# Binding an exposed hydrophobic patch on an ankyrin repeat protein

The site on this ankyrin repeat domain-containing protein from the spotted fever group poses a problem of mixed chemistry. A binder has to cover aromatic and aliphatic side chains while leaving nearby hydroxyls, carboxylates and backbone groups with a partner or access to water. All structures and binding outcomes here are computed, and none is measured.

Target sequence: MTVFHTALTAQHFDIAAFLIENGADPNYVTGDNMTYLEICTFLYLNIAMVTKLFAYGANPDILDPDGQMVRQGSNL

Starting minibinder, 90 residues: MRKKFLKMVDYKALPDAEVRVDSPEFEIYARLFKRRFGVDLEKVVRVLKKFEEKGEDRRFVVEDSPELAFVISYKKGYVNFDKVKLEDLQ

Predicted structure:
């Protein structure tokens, strides 16, 4: 579990934003096969974090439907 | 549970988000909702906007799990996403 993921889980979004600004990988896929964009969207509905991740290069299409991760994305 | 348009219902939103339909954030949400649920948010918004123009408060429900759903509504160029308990949707 990355420091960024830990900050998200604790809902410390100011720390999470700082970590992205300072080199955390915005395209990291967690052990639950979720991107940070998906976590911030579906778990937290946090527009500011979604905007931040996207501004720093997060890819909303990183898990292609043919890549099989979409079929298991209902862990939430 | 199915995706469907409901009349206004009483519910308490856990987290919520408001997004302008002409924003990059809406496009991101639309891509993610399509991938996760097979939902075409642009089409949903077009339908919700037509209800708003008729003065009808209709909302679109997407089931997330046996316990939780997203309720999507539209007002004056903004889309609201509410995460709610399914038991609160009658």
């Amino acid at each position: 579990m990355t420091v960024f993921h830990t900050a998200l889980t604790a809902q410390h979004f100011d720390i999470a934003a700082f970590l992205i600004e300072n080199g955390a990988d915005p395209n990291y896929v967690t052990g639950d096969n979720m991107t940070y964009l998906e976590i911030c969207t579906f778990l937290y509905l946090n527009i500011a974090m979604v905007t931040k991740l996207f501004a720093y290069g997060a890819n909303p299409d990183i898990l292609d439907p043919d890549g099989q991760m979409v079929r298991q994305g209902s862990n939430l | 549970m199915r995706k469907k348009f409901l009349k206004m219902v009483d519910y308490k939103a856990l987290p919520d988000a408001e997004v302008r339909v002409d924003s990059p954030e809406f496009e991101i949400y639309a891509r993610l909702f399509k991938r996760r649920f097979g939902v075409d948010l642009e089409k949903v918004v077009r339908v919700l906007k037509k209800f708003e123009e008729k003065g009808e408060d209709r909302r679109f429900v997407v089931e997330d799990s046996p316990e939780l759903a997203f309720v999507i509504s539209y007002k004056k160029g903004y889309v609201n996403f509410d995460k709610v308990k399914l038991e609160d949707l009658q």

The binder's helix 1 lies across target L37, T41, F42, I47, V50 and F54, while its strand 2 meets target Y44, L45 and I47. Each design adds binder mutations to the incumbent, the best design so far.

## A17H/R36L

Predicted affinity with A17H/R36L falls far below that of the starting incumbent. Binder A17 in strand 2 originally rests against target L45 and I47, and binder R36 in helix 1 against target F42. The variant has no reliable pose. Histidine may crowd the alanine's space, but either mutation could be responsible.

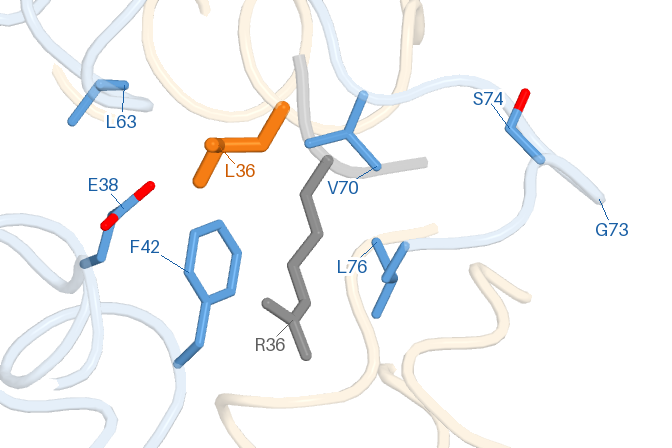
R36L near target E38, F42 and L63, with the old side chain gray, the new one orange and target residues blue. Dashes in these pictures mark polar contacts in a single prediction; the text follows the consensus of the predictions, so the two can differ.

## P15V/D16S

The P15V/D16S variant shows better predicted binding and becomes the incumbent. In binder strand 2, P15 touches target Y44 and L45, whereas valine keeps only L45. Binder position 16 just grazes target L45 as either aspartate or serine. With no contact gained at these positions, a plausible explanation is that the new residues suit a strand better.

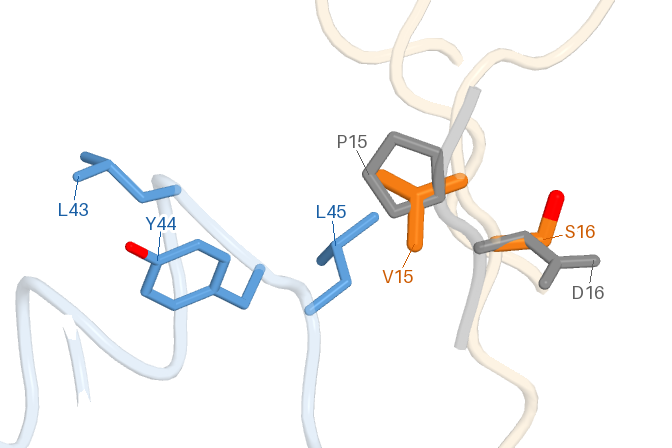
P15V/D16S beside target L43, Y44 and L45.

## A17P/R36M

In the model, A17P/R36M makes the binder engage the target far worse. The contacts of binder A17 with target L45 and I47, and of binder R36 with target F42, give way to an uncertain placement. Proline removes a backbone NH and may distort strand 2, while methionine removes a charge.

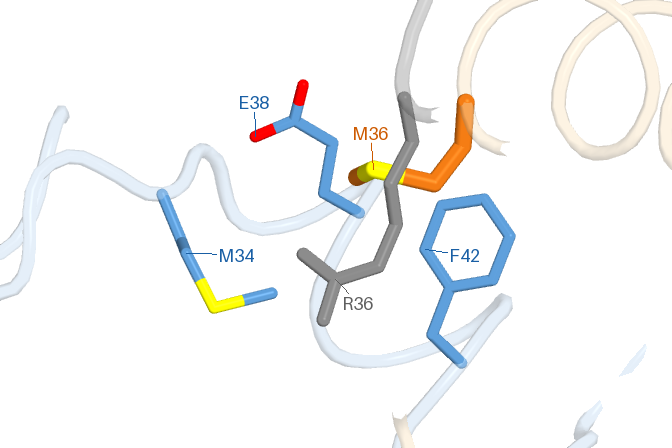
R36M with target M34, E38 and F42.

## A17G/R31I

A17G/R31I is expected to weaken binding greatly, and no dependable complex emerges. Glycine deletes the methyl group facing target L45 and I47. In binder helix 1, R31 leans on target P60 and forms a salt bridge with target D61, a pairing that isoleucine cannot make. Both losses may matter.

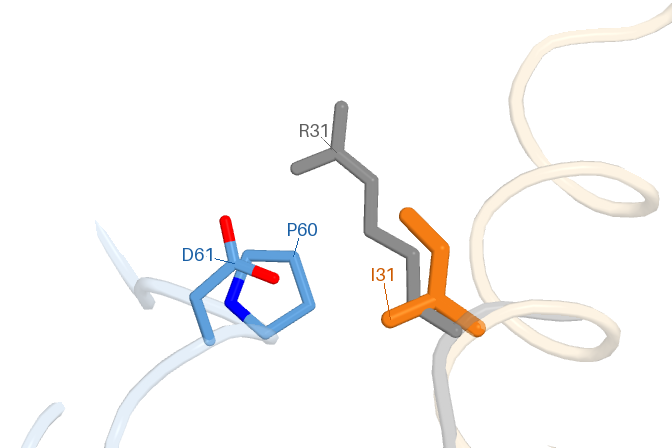
R31I beside target P60 and D61.

## A17V/L32F

Modelling A17V/L32F suggests much poorer binding, with the pose unresolved. Binder L32 in helix 1 nestles among target L37, T41, F42 and P60, and binder A17 abuts target L45 and I47. Both mutations add bulk where space may already be tight.

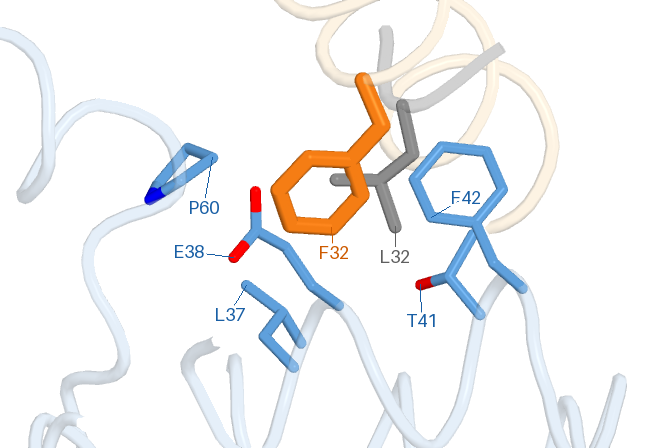
L32F among target L37, E38, T41, F42 and P60.

## R31A/F70W

With R31A/F70W, predicted affinity drops sharply against the incumbent. Alanine cannot preserve the salt bridge to target D61, and tryptophan enlarges the strand 4 ring that covers target F42 and L45. Lost charge pairing and crowding are both plausible, but there is no trustworthy pose to inspect.

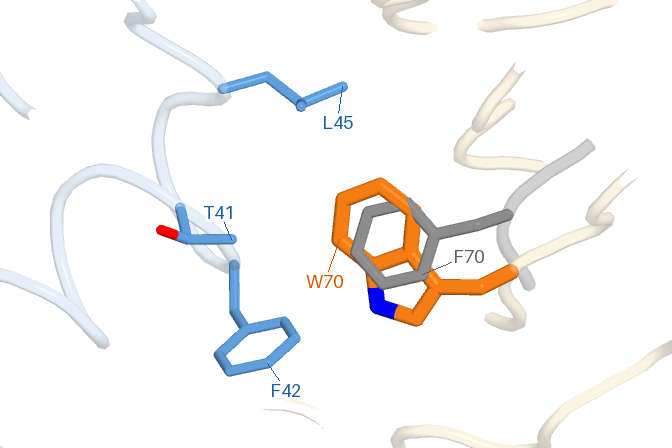
F70W near target T41, F42 and L45.

## Y29E/D40H

The Y29E/D40H variant shows far better computed binding and takes over as incumbent. Binder Y29 in helix 1 contacts target T41, L45, I47 and V50. Glutamate keeps T41 and I47 and adds a hydrogen bond to T41, while binder L32 gains contact with target E38. Binder loop position 40 has no persistent target contact before or after.

A smaller side chain that partners the threonine may let the helix seat better, although a contribution from D40H cannot be excluded.

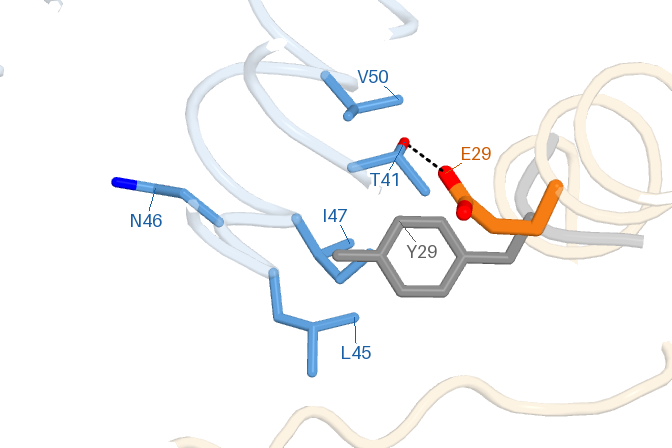
Y29E with target T41, L45, I47 and V50.

## F5M/R36I

F5M/R36I makes the binder a much poorer partner in the prediction, with no settled pose. In the incumbent, F5 in strand 1 touches target L76, and binder R36 lies against target F42. Branched isoleucine may cover that ring less well than a long arginine, though the loss of phenylalanine could also count.

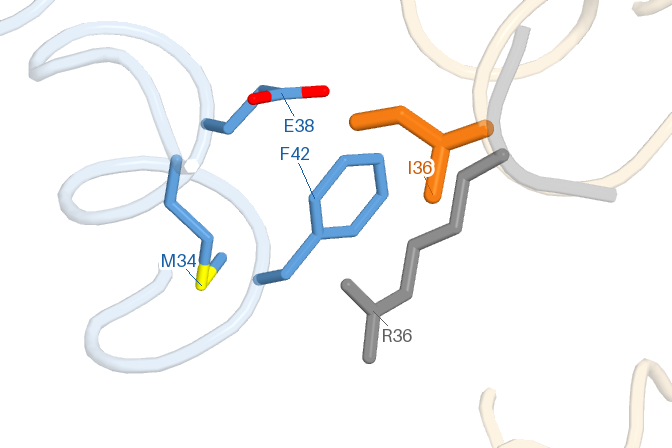
R36I overlaid on the earlier design's pose, with target M34, E38 and F42.

## V19E/F70L

V19E/F70L is expected to weaken binding severely, and the variant cannot be placed reliably. Binder V19 in strand 2 meets target I47, so glutamate would bring a charge to a hydrophobic contact. Leucine also removes the binder ring lying against target F42 and L45.

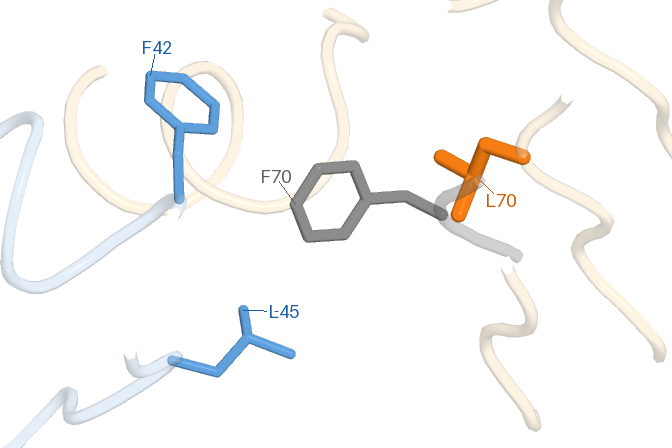
F70L overlaid on the earlier design's pose, beside target F42 and L45.

## V15G/E29Y

Evaluating V15G/E29Y suggests far poorer predicted binding. Glycine only brushes target L45, which valine contacts firmly, and binder F81 loses its contact with that leucine too. Tyrosine touches target T41, I47 and V50 but lacks glutamate's hydrogen bond to T41. The cost may come from both thinner packing and the missing bond.

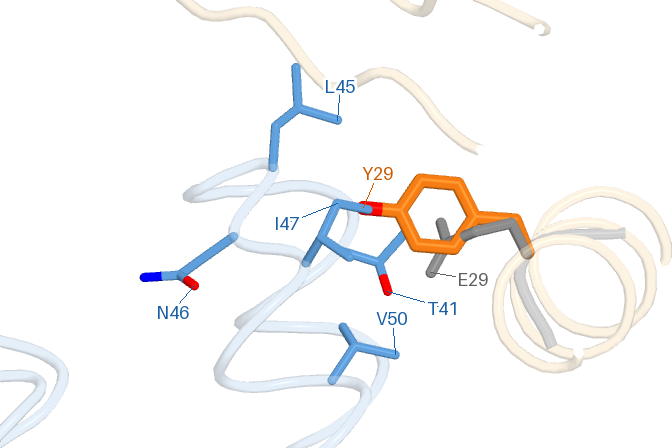
E29Y near target T41, L45, I47 and V50.

## R31M/F70L

Computed affinity for R31M/F70L is greatly diminished versus the incumbent, and the binding geometry is uncertain. Methionine keeps much of arginine's length but cannot form its salt bridge with target D61. Leucine stays hydrophobic but may cover target F42 and L45 less fully than phenylalanine.

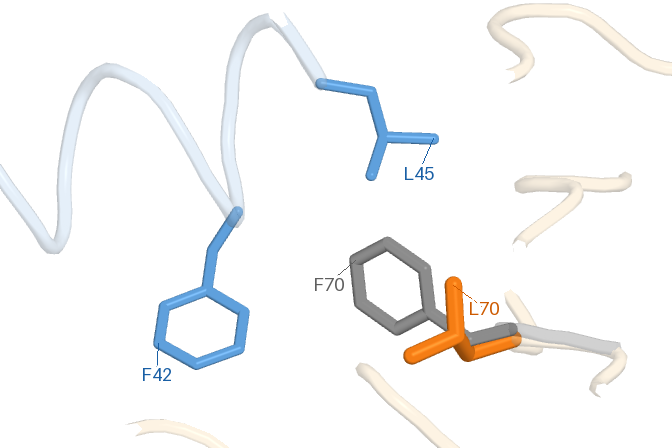
F70L superimposed on the earlier design's pose, with target F42 and L45.

## S16Y/I28M

The S16Y/I28M variant shows much poorer modelled binding and no credible pose. Binder S16 only skims target L45, whereas binder I28 in helix 1 fits against target V50 and F54. Tyrosine may be too bulky at the rim, or flexible methionine may fit less snugly than isoleucine.

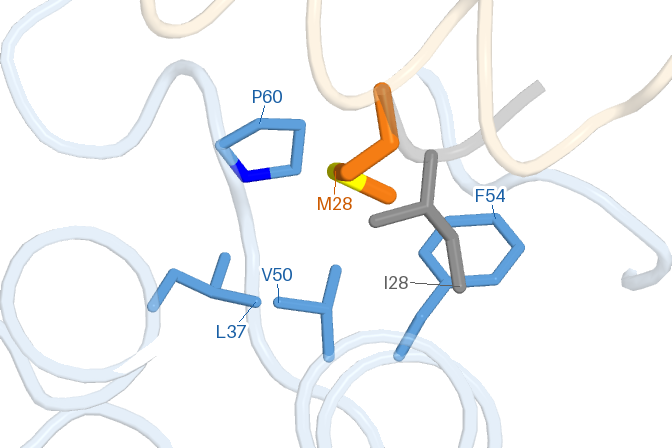
I28M among target L37, V50, F54 and P60.

## E25N/F81A

By prediction, E25N/F81A makes the binder hold the target far more weakly, leaving its placement in doubt. Binder E25 in helix 1 touches target I47 and T51 and hydrogen bonds to the latter, which shorter asparagine may not reach. Alanine removes the strand 5 ring that meets target L45.

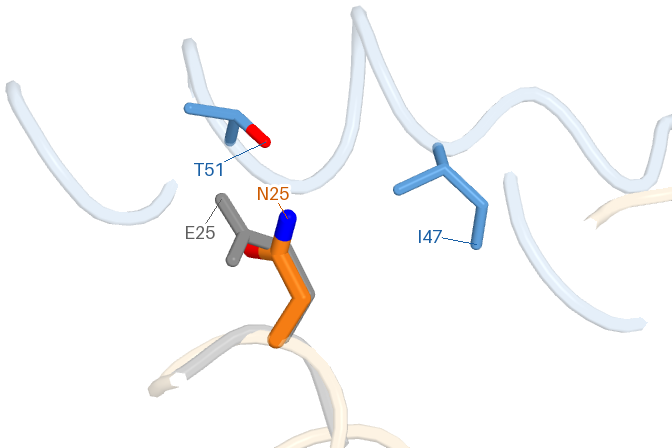
E25N overlaid on the earlier design's pose, near target I47 and T51.

## E29Y/K43E

E29Y/K43E is expected to weaken binding substantially. Tyrosine spreads over target T41, L45, I47 and V50 but again gives up the hydrogen bond to T41. In binder helix 2, K43 touches target L76, while glutamate makes no lasting contact. That both returns to tyrosine fare badly supports a role for binder E29, although neither isolates it.

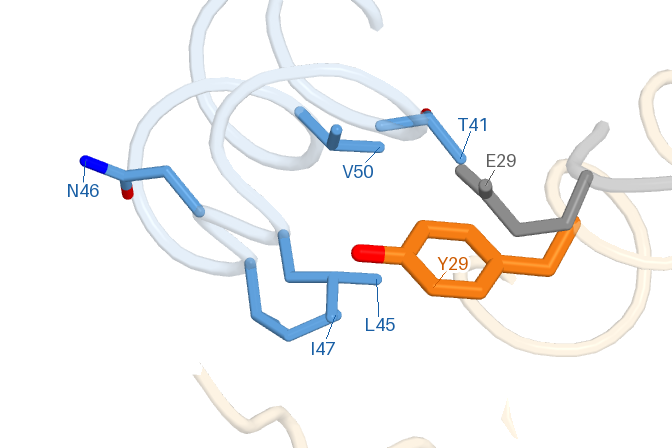
E29Y beside target T41, L45, I47 and V50.

## F33L/F70L

Modelling F33L/F70L suggests far poorer binding, without a well-defined complex. Binder F33 in helix 1 and F70 in strand 4 both contact target F42, and the latter also reaches target L45. Leucines probably cannot reproduce this enclosure of one aromatic ring by others.

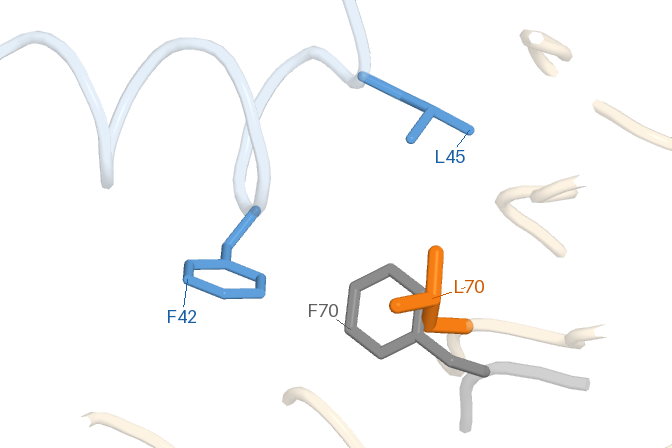
F70L next to target F42 and L45.

## L32N/F70Y

Predicted affinity with L32N/F70Y is far below the incumbent's, and no convincing pose appears. Binder L32 sits amid target L37, E38, T41, F42 and P60, and binder F70 against target F42 and L45. Both mutations risk burying polar groups without partners.

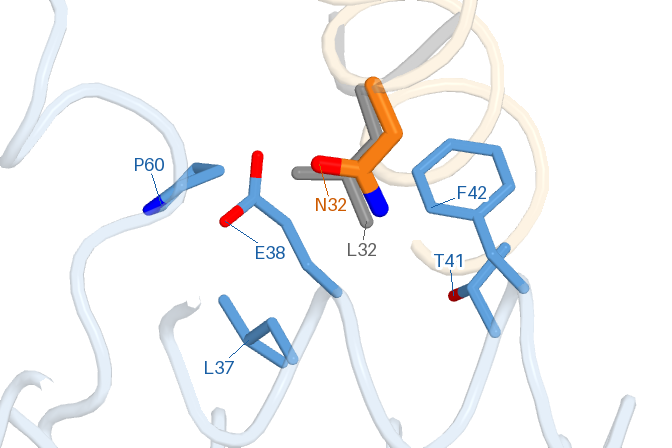
L32N overlaid on the earlier design's pose, among target L37, E38, T41, F42 and P60.

## K3M/R35P

The K3M/R35P variant shows much poorer predicted binding, with its orientation undetermined. Binder K3 in strand 1 scarcely reaches target N75. Binder R35 forms a salt bridge with target E38 and lies against target L63, hydrogen bonding to its backbone. Proline cannot supply those polar interactions and may kink helix 1.

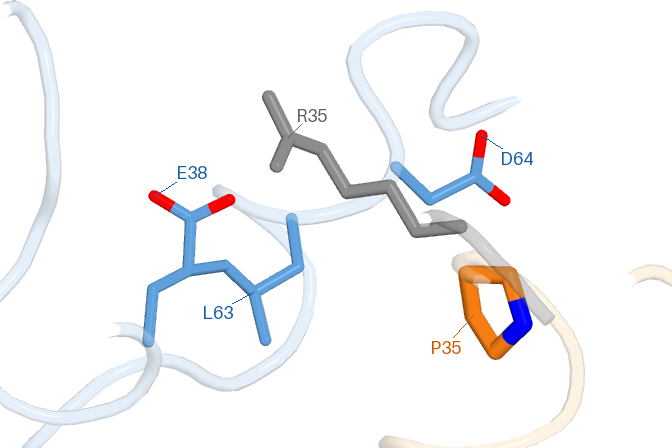
R35P near target E38, L63 and D64.

## V47I/E56K

In the model, V47I/E56K makes the binder engage the target better, and this design becomes the incumbent. Neither binder position 47 in helix 2 nor loop position 56 holds a consistent target contact before or after, so the contacts do not explain the gain.

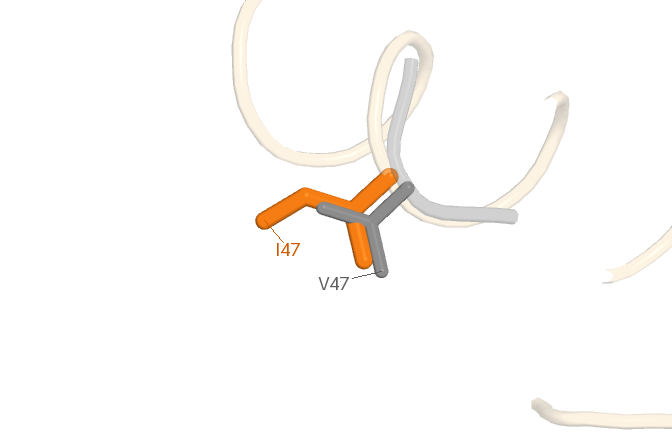
V47I in the binder, with no target residue close enough to draw.

## P15V/D16S/Y29E/D40H/V47I/E56K

The best design overall carries these six mutations. Its predicted binding is far better than the starting design's, and its interface is modelled with confidence.

Final sequence: MRKKFLKMVDYKALVSAEVRVDSPEFEIEARLFKRRFGVHLEKVVRILKKFEEKGKDRRFVVEDSPELAFVISYKKGYVNFDKVKLEDLQ

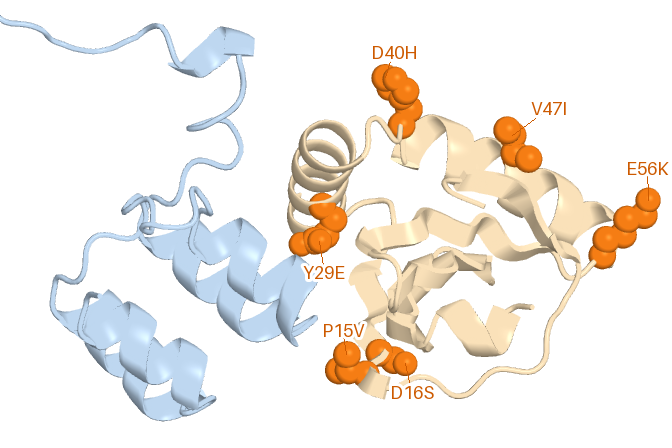
The whole final complex, with the target pale blue, the binder pale orange and side chains that differ from the start as orange spheres.

## What this target wants from a binder

The predictions favor a closely fitted hydrophobic center. Binder F33, F37 and F70 surround target F42 with aromatic rings, joined by binder R36. Binder V15, a small A17, V19 and an aromatic F81 cover the patch formed by target L45 and I47. Aliphatic binder I28 and L32 fill the surface around target L37 and P60.

They also favor matched polar partners. Binder glutamates E25 and E29 hydrogen bond to target T51 and T41, respectively, and binder arginines R31 and R35 pair with target D61 and E38. Binder K83 hydrogen bonds to the target backbone at F42 and L43.

The predictions disfavor designs that replace binder A17, L32 or F70, strip the charge from binder R31 or R36, restore binder Y29, or put proline at binder position 35. Because every mutation is tested in a pair, these preferences remain inferences about individual positions.